Antibody variants against a HicA family toxin

The starting design is an antibody Fv modelled against strands and a neighboring loop of its target, a HicA family addiction module toxin from Lactobacillaceae. All structures here, and all judgments of whether binding rises, falls or holds, come from computation rather than measurement.

Target sequence: MVEYNFKKLSKMAKTKGFEVVRIKGSHHQFLNKTTRELVTIPNHGNNPIAKGTAQKIIKALGYK

Starting design: VH: QITLKESGPTLVKPTQTLTLTCTFSGFSATTDVFEISWIRQPPGKALEWLASIWSDDDKVNNPSLKSRLTVTKDTSKNQVVLTMTNMDPVDTATYYCARIDFERFNQGGLDVWGQGTLVTVSS VL: DIQMTQSPSSLSTSVGDRVTITCRASQGIRKNLAWYQQKPGKAPKLLIYAASKLASGVASRFSGSGSGTDFTFTISSLQPEDVATYFCQQLYSGSDTFGQGTKLEIK

Folding the sequences together gives this model.
Amino acid sequence: MVEYNFKKLSKMAKTKGFEVVRIKGSHHQFLNKTTRELVTIPNHGNNPIAKGTAQKIIKALGYK
Amino acid sequence: QITLKESGPTLVKPTQTLTLTCTFSGFSATTDVFEISWIRQPPGKALEWLASIWSDDDKVNNPSLKSRLTVTKDTSKNQVVLTMTNMDPVDTATYYCARIDFERFNQGGLDVWGQGTLVTVSS
Amino acid sequence: DIQMTQSPSSLSTSVGDRVTITCRASQGIRKNLAWYQQKPGKAPKLLIYAASKLASGVASRFSGSGSGTDFTFTISSLQPEDVATYFCQQLYSGSDTFGQGTKLEIK
């Protein structure tokens, strides 16, 4: 299965029209101003994000 | 604790420019992520969205009115200002400012409204 | 622009009755829909966001459902204080649109 990290999820967010609007510690908040959807993506550097968390983020970004 | 209040003239003559100010408190103009919207309601009629401005000064105007509307923000005064040109009697309405807290109401929702101000456009 | 068609335009019913109001979007808006209550002379009050989530401090007799284009707002048991006009609003596009409103009265 594909593993996801911050860089990959961040690129996917930008493709869907999200941009970073705030960073709280390791948590990057991405906002789509057209849809008013806010998605938080943890930045663990190159380390994979847990599969359950990554799938929730992918769904929230509108890929499912 | 969070409040919004509209201020400005209550009577405007046709062709004049309306300037309304929304003064807000209870959240940070410099550190919070927010969107403030201007909404109007003619007496007895539906709500109409006019324009929005974000904490980073991004703006969106209602396309049907876009050439008439300017929205700006003065962070130092905790104010959002709506300017609407070429007023006409059909623009008579109660004007509201309202905000969305994206962290609480993901996918939107105007959770705080001002009390509104009635603007009458008449000779 | 996404048009919101709200029905009925008015409704008269009895205390204790179940009330149902619908909104239809002209194109899919996923769950990006809010419901508001507005009493005469007052600003609207947010009741429901994200189609089905109850706003803080709102009574549990209020509920919402739907996704895509068809949305329903329900009052499970009408109370006297629920006399008001109700509006839906789509927040999926950058050009927000409100329904025309439903005026709710008690017979």

HC and LC mark the antibody's heavy and light chains, each numbered sequentially. Target Arg36 forms salt bridges with HC Glu35 and LC Asp96 and lies against HC Phe102. Further salt bridges join target Lys33 to HC Asp56 and Asp58, target Arg22 to HC Glu103, and target Glu37 to LC Arg30. Each candidate is compared with the parent sequence, meaning the best design so far.

1. What is your verdict on HC V33L+Q107S: tighter, looser or the same binding? Prediction: tighter. In CDR-H1, HC Leu33 keeps valine's contact with target Val21 and also reaches target Leu31. In CDR-H3, HC Ser107 gives up packing against target Glu37 but retains the backbone hydrogen bond to target Arg36. Added hydrophobic contact may help, though neither mutation is tested alone here. Both enter the parent sequence.

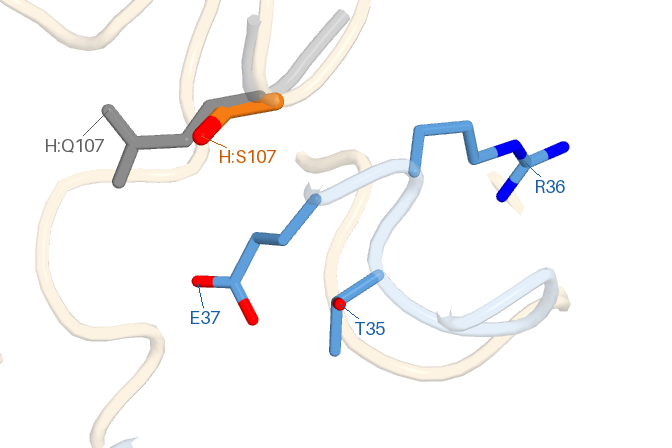
HC Q107S is shown near target Thr35, Arg36 and Glu37, with the old side chain gray, the new one orange and target residues blue. Only one of the repeated predictions is pictured each time, with dashes for its possible hydrogen bonds; only those that persist from model to model count as bonds in the text.

2. True or false: HC S107H + LC N32Y would favor binding? Prediction: false; it strongly disfavors binding. In the parent sequence, HC Ser107 bonds to the backbone of target Arg36, and LC Asn32 hydrogen-bonds to target Glu37 and the Thr35 backbone. The candidate cannot be placed reliably, so crowding by the two rings is only a guess. The parent sequence stays.

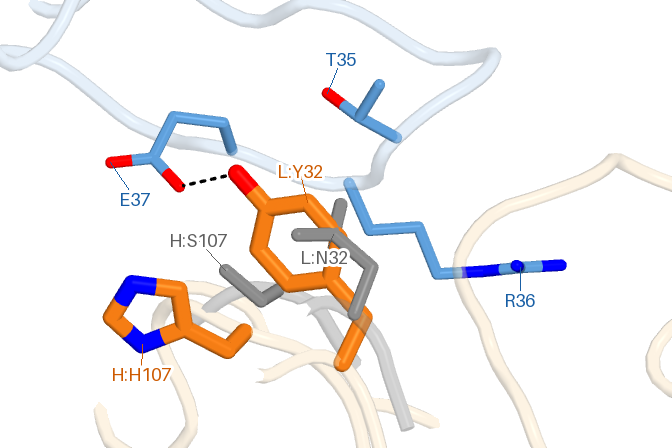
HC S107H + LC N32Y is shown with target Thr35, Arg36 and Glu37.

3. What is the binding outcome of HC S55W? Prediction: an improvement. Serine at this CDR-H2 position makes no lasting contact, whereas tryptophan lies against target Val21, Leu31 and Lys33. Its broad ring plausibly suits the two hydrophobic side chains and lysine's carbon stem. HC Trp54 loses target Leu31, but new contacts appear elsewhere, including a hydrogen bond from HC Glu103 to target Gln29. The mutation is kept.

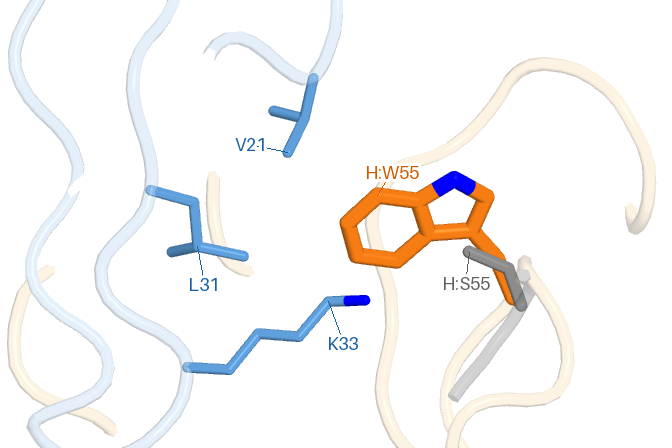
HC S55W is shown with target Val21, Leu31 and Lys33.

4. We need a binder at least as good as the parent sequence. Does LC S93I+D96S clear that bar? Prediction: yes, it roughly matches it. In CDR-L3, LC Ile93 preserves a backbone hydrogen bond to target Arg36, while LC Ser96 gives up the salt bridge. New backbone bonds, from LC Tyr92 to target Thr35 and LC Gly94 to target Arg36, may compensate. Neither mutation is adopted from this candidate.

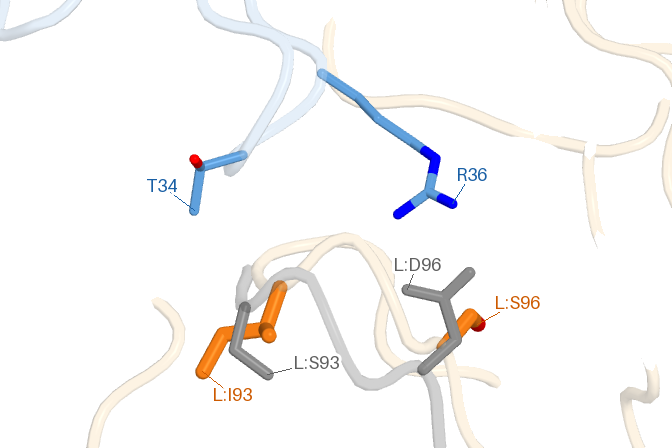
LC S93I+D96S appears beside target Thr34 and Arg36.

5. Is binding tighter, looser or the same with LC L91F+G94S? Prediction: tighter. LC Leu91 only grazes target Thr34, Thr35 and Arg36, whereas phenylalanine settles against the arginine. LC position 94 stays in marginal contact. An aromatic ring can suit arginine's flat, charged end, but the two mutations' contributions cannot be separated. Both are carried forward.

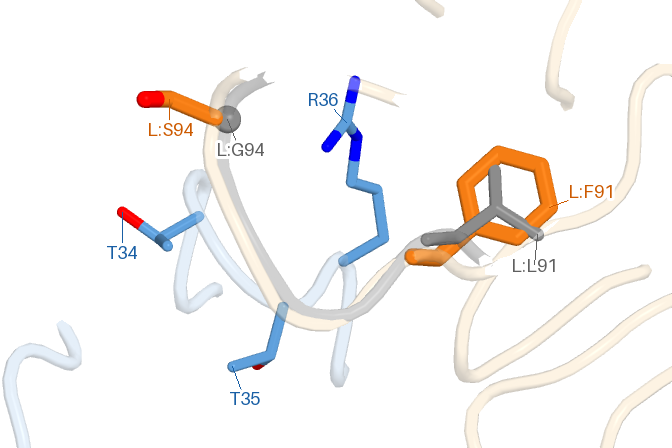
LC L91F+G94S appears beside target Thr34, Thr35 and Arg36.

6. True or false: HC I100E would favor binding? Prediction: false; binding is far weaker. HC Ile100, in CDR-H3, only brushes target Arg36, and the glutamate candidate has no dependable bound arrangement. An acid near arginine sounds attractive, but it may be costly where a hydrophobic side chain supports the loop. The contacts cannot settle this, and isoleucine stays.

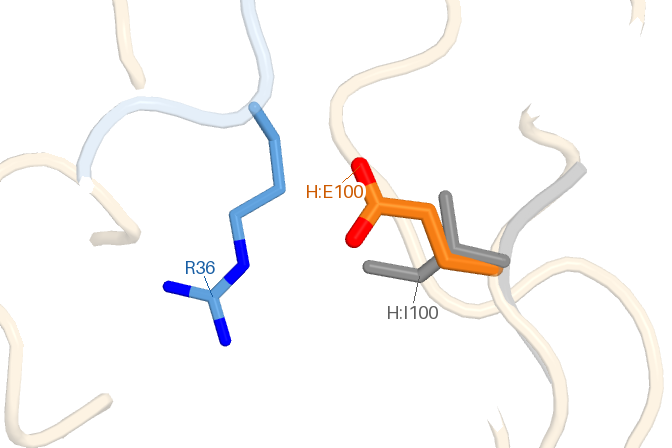
HC I100E is overlaid on the parent sequence's pose, beside target Arg36.

7. What does HC S107Q do to binding? Prediction: no meaningful shift. Serine and glutamine make the same backbone-to-backbone hydrogen bond with target Arg36, which needs neither side chain. This reversal suggests that HC V33L supplied the gain in the first candidate, although the surrounding sequence has since changed. Serine remains.

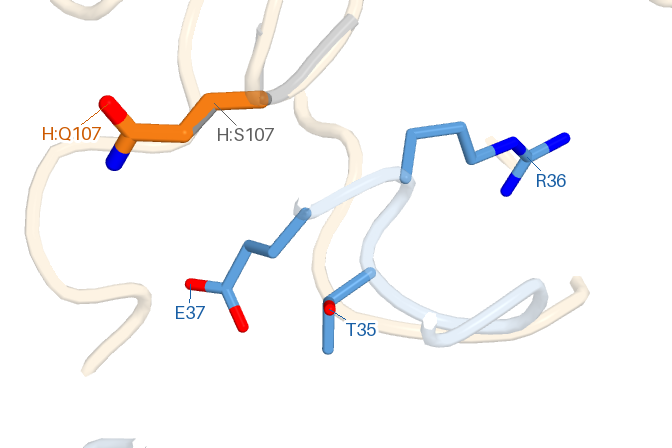
HC S107Q is drawn with target Thr35, Arg36 and Glu37.

8. Does HC F102L at least equal the parent sequence? Prediction: yes, it is about level. Leucine rests against target Leu31 and Arg36 just as phenylalanine does, so an aromatic ring seems optional here. HC Asn106 loses its packing with target Leu38, and LC Ser93 its bond to target Arg36, at no evident net cost. The parent sequence is unchanged.

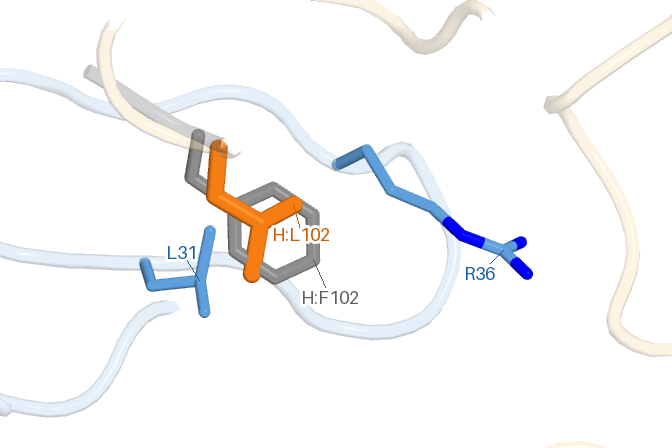
HC F102L is drawn with target Leu31 and Arg36.

9. Your verdict on LC Y92L: tighter, looser or the same? Prediction: looser. Both side chains at this CDR-L3 position sit against target Thr35, so the contacts do not explain the difference. Tyrosine may cover that surface better or help shape its own loop, and it is retained.

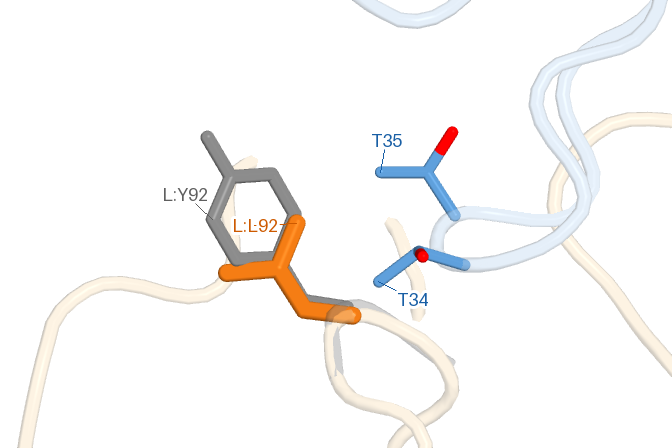
LC Y92L is shown near target Thr34 and Thr35.

10. True or false: HC E35G would favor binding? Prediction: false; it disfavors binding by a wide margin. Glycine removes the CDR-H1 salt bridge to target Arg36. HC Ile100 now leans on that arginine, but other contacts vanish, including HC Leu33 with target Val21 and HC Glu103 with target Lys24. The glutamate probably anchors the wider interface, and it stays.

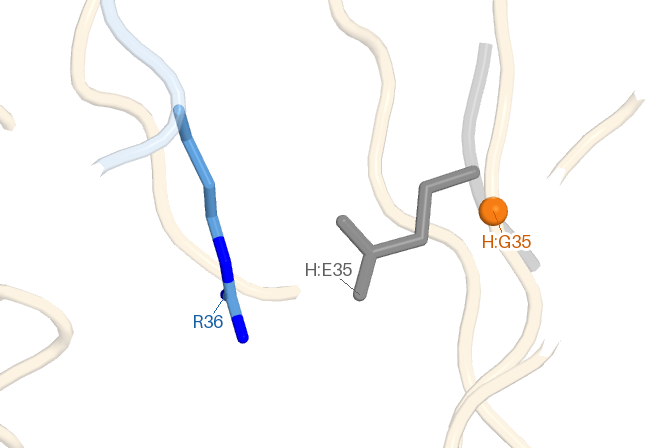
HC E35G is shown near target Arg36.

11. What is the binding outcome of HC S52V+W54K? Prediction: a reduction. HC position 52 hardly reaches target Arg36 either way. HC Lys54 trades tryptophan's packing against target Lys33 for a hydrogen bond to its backbone, and brings positive charge close to target Arg36. HC Trp55 also loses target Val21. Repulsion and lost packing are plausible causes, though the valine may contribute. Both mutations are dropped.

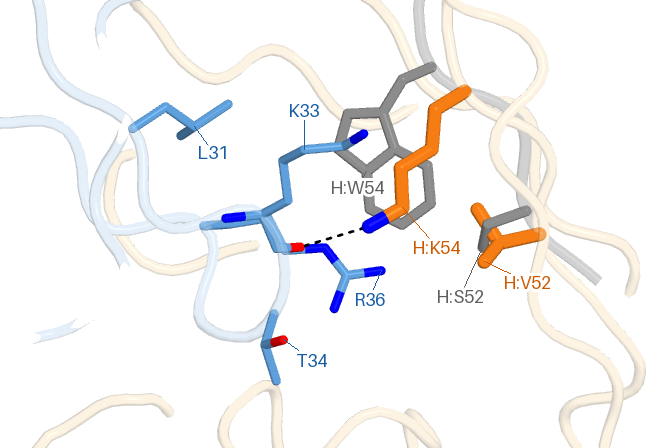
HC S52V+W54K appears with target Leu31, Lys33, Thr34 and Arg36.

12. Does HC G108D clear the bar set by the parent sequence? Prediction: no, it falls far short. HC Gly108, in CDR-H3, skims target Arg36, and with aspartate no trustworthy placement emerges. There may be too little room for a charged side chain, or the loop may depend on glycine's flexibility. Glycine is kept.

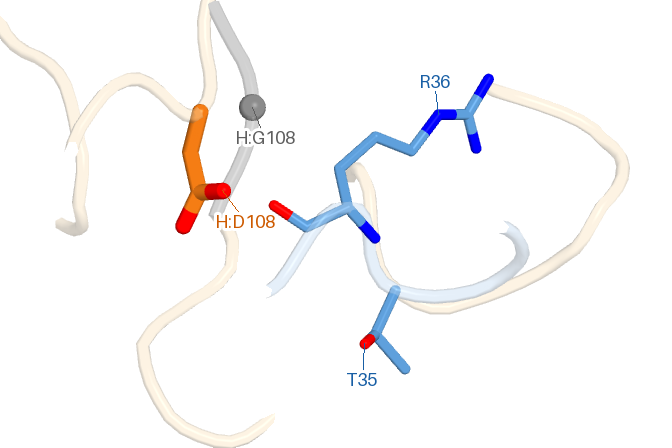
HC G108D is overlaid on the parent sequence's pose, beside target Arg36.

13. Tighter, looser or the same for HC E103W+N106F? Prediction: much looser. HC Glu103 forms salt bridges with target Arg22 and Lys24 and a hydrogen bond with target Gln29; tryptophan merely rests against that arginine and glutamine. HC Phe106 loses asparagine's packing and hydrogen bond at target Leu38. Aromatic bulk seems a poor substitute for these polar pairings, and the candidate is set aside.

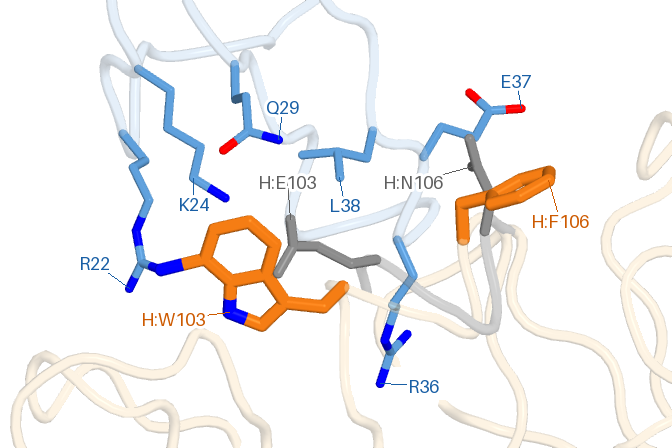
HC E103W+N106F appears with target Arg22, Lys24, Gln29, Arg36, Glu37 and Leu38.

14. True or false: HC D56N would favor binding? Prediction: false; it disfavors binding. Asparagine is nearly the same shape as aspartate but neutral, and the CDR-H2 salt bridge to target Lys33 disappears with it. A new hydrogen bond from LC Arg30 to the backbone of target Ala60 apparently cannot compensate. Charge seems to matter here, and aspartate stays.

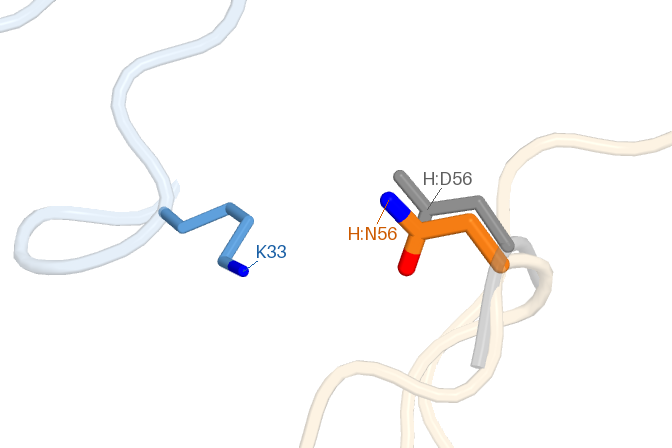
HC D56N is drawn beside target Lys33.

15. What happens to binding with HC W54F + LC D96S? Prediction: an improvement. HC Phe54 maintains the packing against target Lys33 with a smaller ring. Target Arg36 loses its salt bridge to LC position 96 and its contact with LC Phe91, but gains a hydrogen bond to the LC Ser94 backbone. These exchanges neither clearly explain the gain nor single out one mutation. Both join the parent sequence.

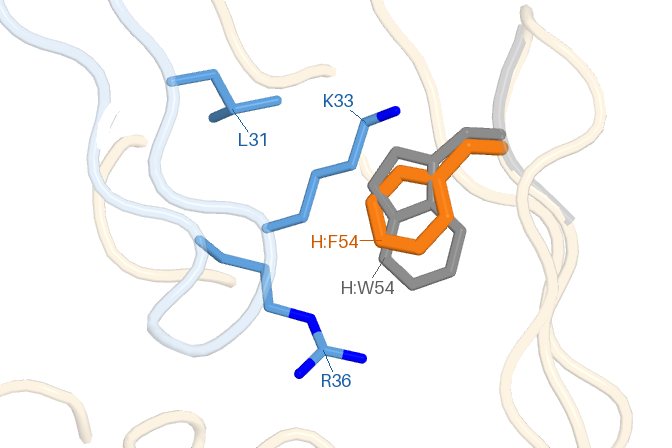
HC W54F is drawn beside target Leu31, Lys33 and Arg36.

16. Is HC G108S + LC S94E at least as good as the parent sequence? Prediction: no, it falls short. LC Glu94 keeps the backbone bond to target Arg36 without adding a salt bridge. HC Ser108 presses against that arginine, while HC Glu103 loses target Gln29 and HC Asn106 loses target Leu38. CDR-H3 may be displaced, though either mutation could be responsible. Neither is kept.

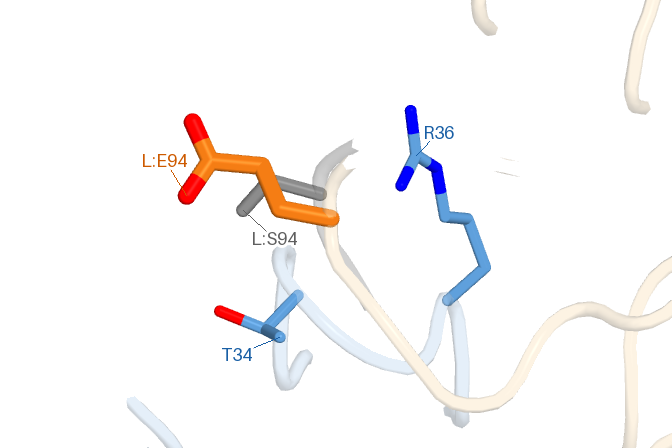
LC S94E is shown with target Thr34 and Arg36.

17. What is your verdict on HC F102Q+E103Q: tighter, looser or the same? Prediction: looser. HC Gln102 holds on to target Leu31 but loses target Arg36. HC Gln103 forfeits the salt bridges to target Arg22 and Lys24 and the hydrogen bond to target Gln29. Lost charge and reduced packing may both contribute, and the parent sequence stands.

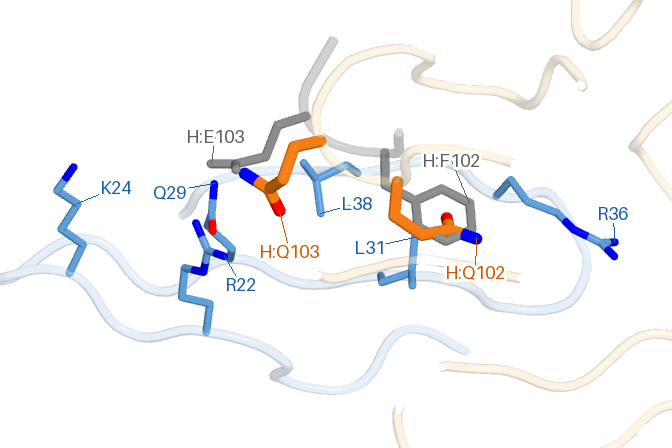
HC F102Q+E103Q is shown with target Arg22, Lys24, Gln29, Leu31, Arg36 and Leu38.

The best design overall is candidate 15, which carries HC V33L+W54F+S55W+Q107S and LC L91F+G94S+D96S. Its interface is modelled with confidence, and it is predicted to bind far better than the starting design.

Final design: VH: QITLKESGPTLVKPTQTLTLTCTFSGFSATTDLFEISWIRQPPGKALEWLASIFWDDDKVNNPSLKSRLTVTKDTSKNQVVLTMTNMDPVDTATYYCARIDFERFNSGGLDVWGQGTLVTVSS VL: DIQMTQSPSSLSTSVGDRVTITCRASQGIRKNLAWYQQKPGKAPKLLIYAASKLASGVASRFSGSGSGTDFTFTISSLQPEDVATYFCQQFYSSSSTFGQGTKLEIK

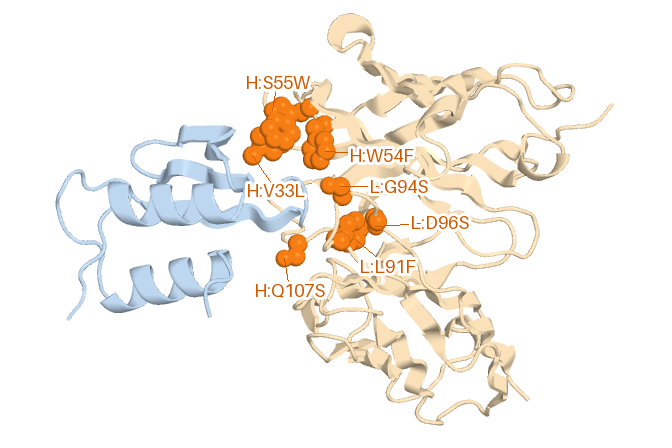
The whole final complex is shown with the target pale blue, the antibody pale orange and side chains that differ from the start as orange spheres.

So what does this target want from a binder? The predictions favor acids placed precisely against its basic residues: HC Glu35 for target Arg36, HC Asp56 and Asp58 for target Lys33, and HC Glu103 for target Arg22 and Lys24. They also favor hydrophobic cover over target Val21, Leu31 and the stem of Lys33, supplied by HC Leu33, Phe54 and Trp55, with phenylalanine or leucine at HC position 102. Tyrosine is preferred to leucine at LC position 92, against target Thr35. HC Asn106, HC Ser107 and LC Asn32 complete the fit by hydrogen-bonding to the target's backbone.

The predictions discourage removing the charge at HC positions 35 or 56. On the less direct evidence of paired mutations, they also discourage neutralizing HC Glu103, placing lysine at HC position 54, and replacing small hydrogen-bonding residues with rings. Yet more acid near target Arg36 is no general remedy: LC Asp96 appears dispensable, and acids at HC positions 100 and 108 fare very poorly, so those two are best left as isoleucine and glycine.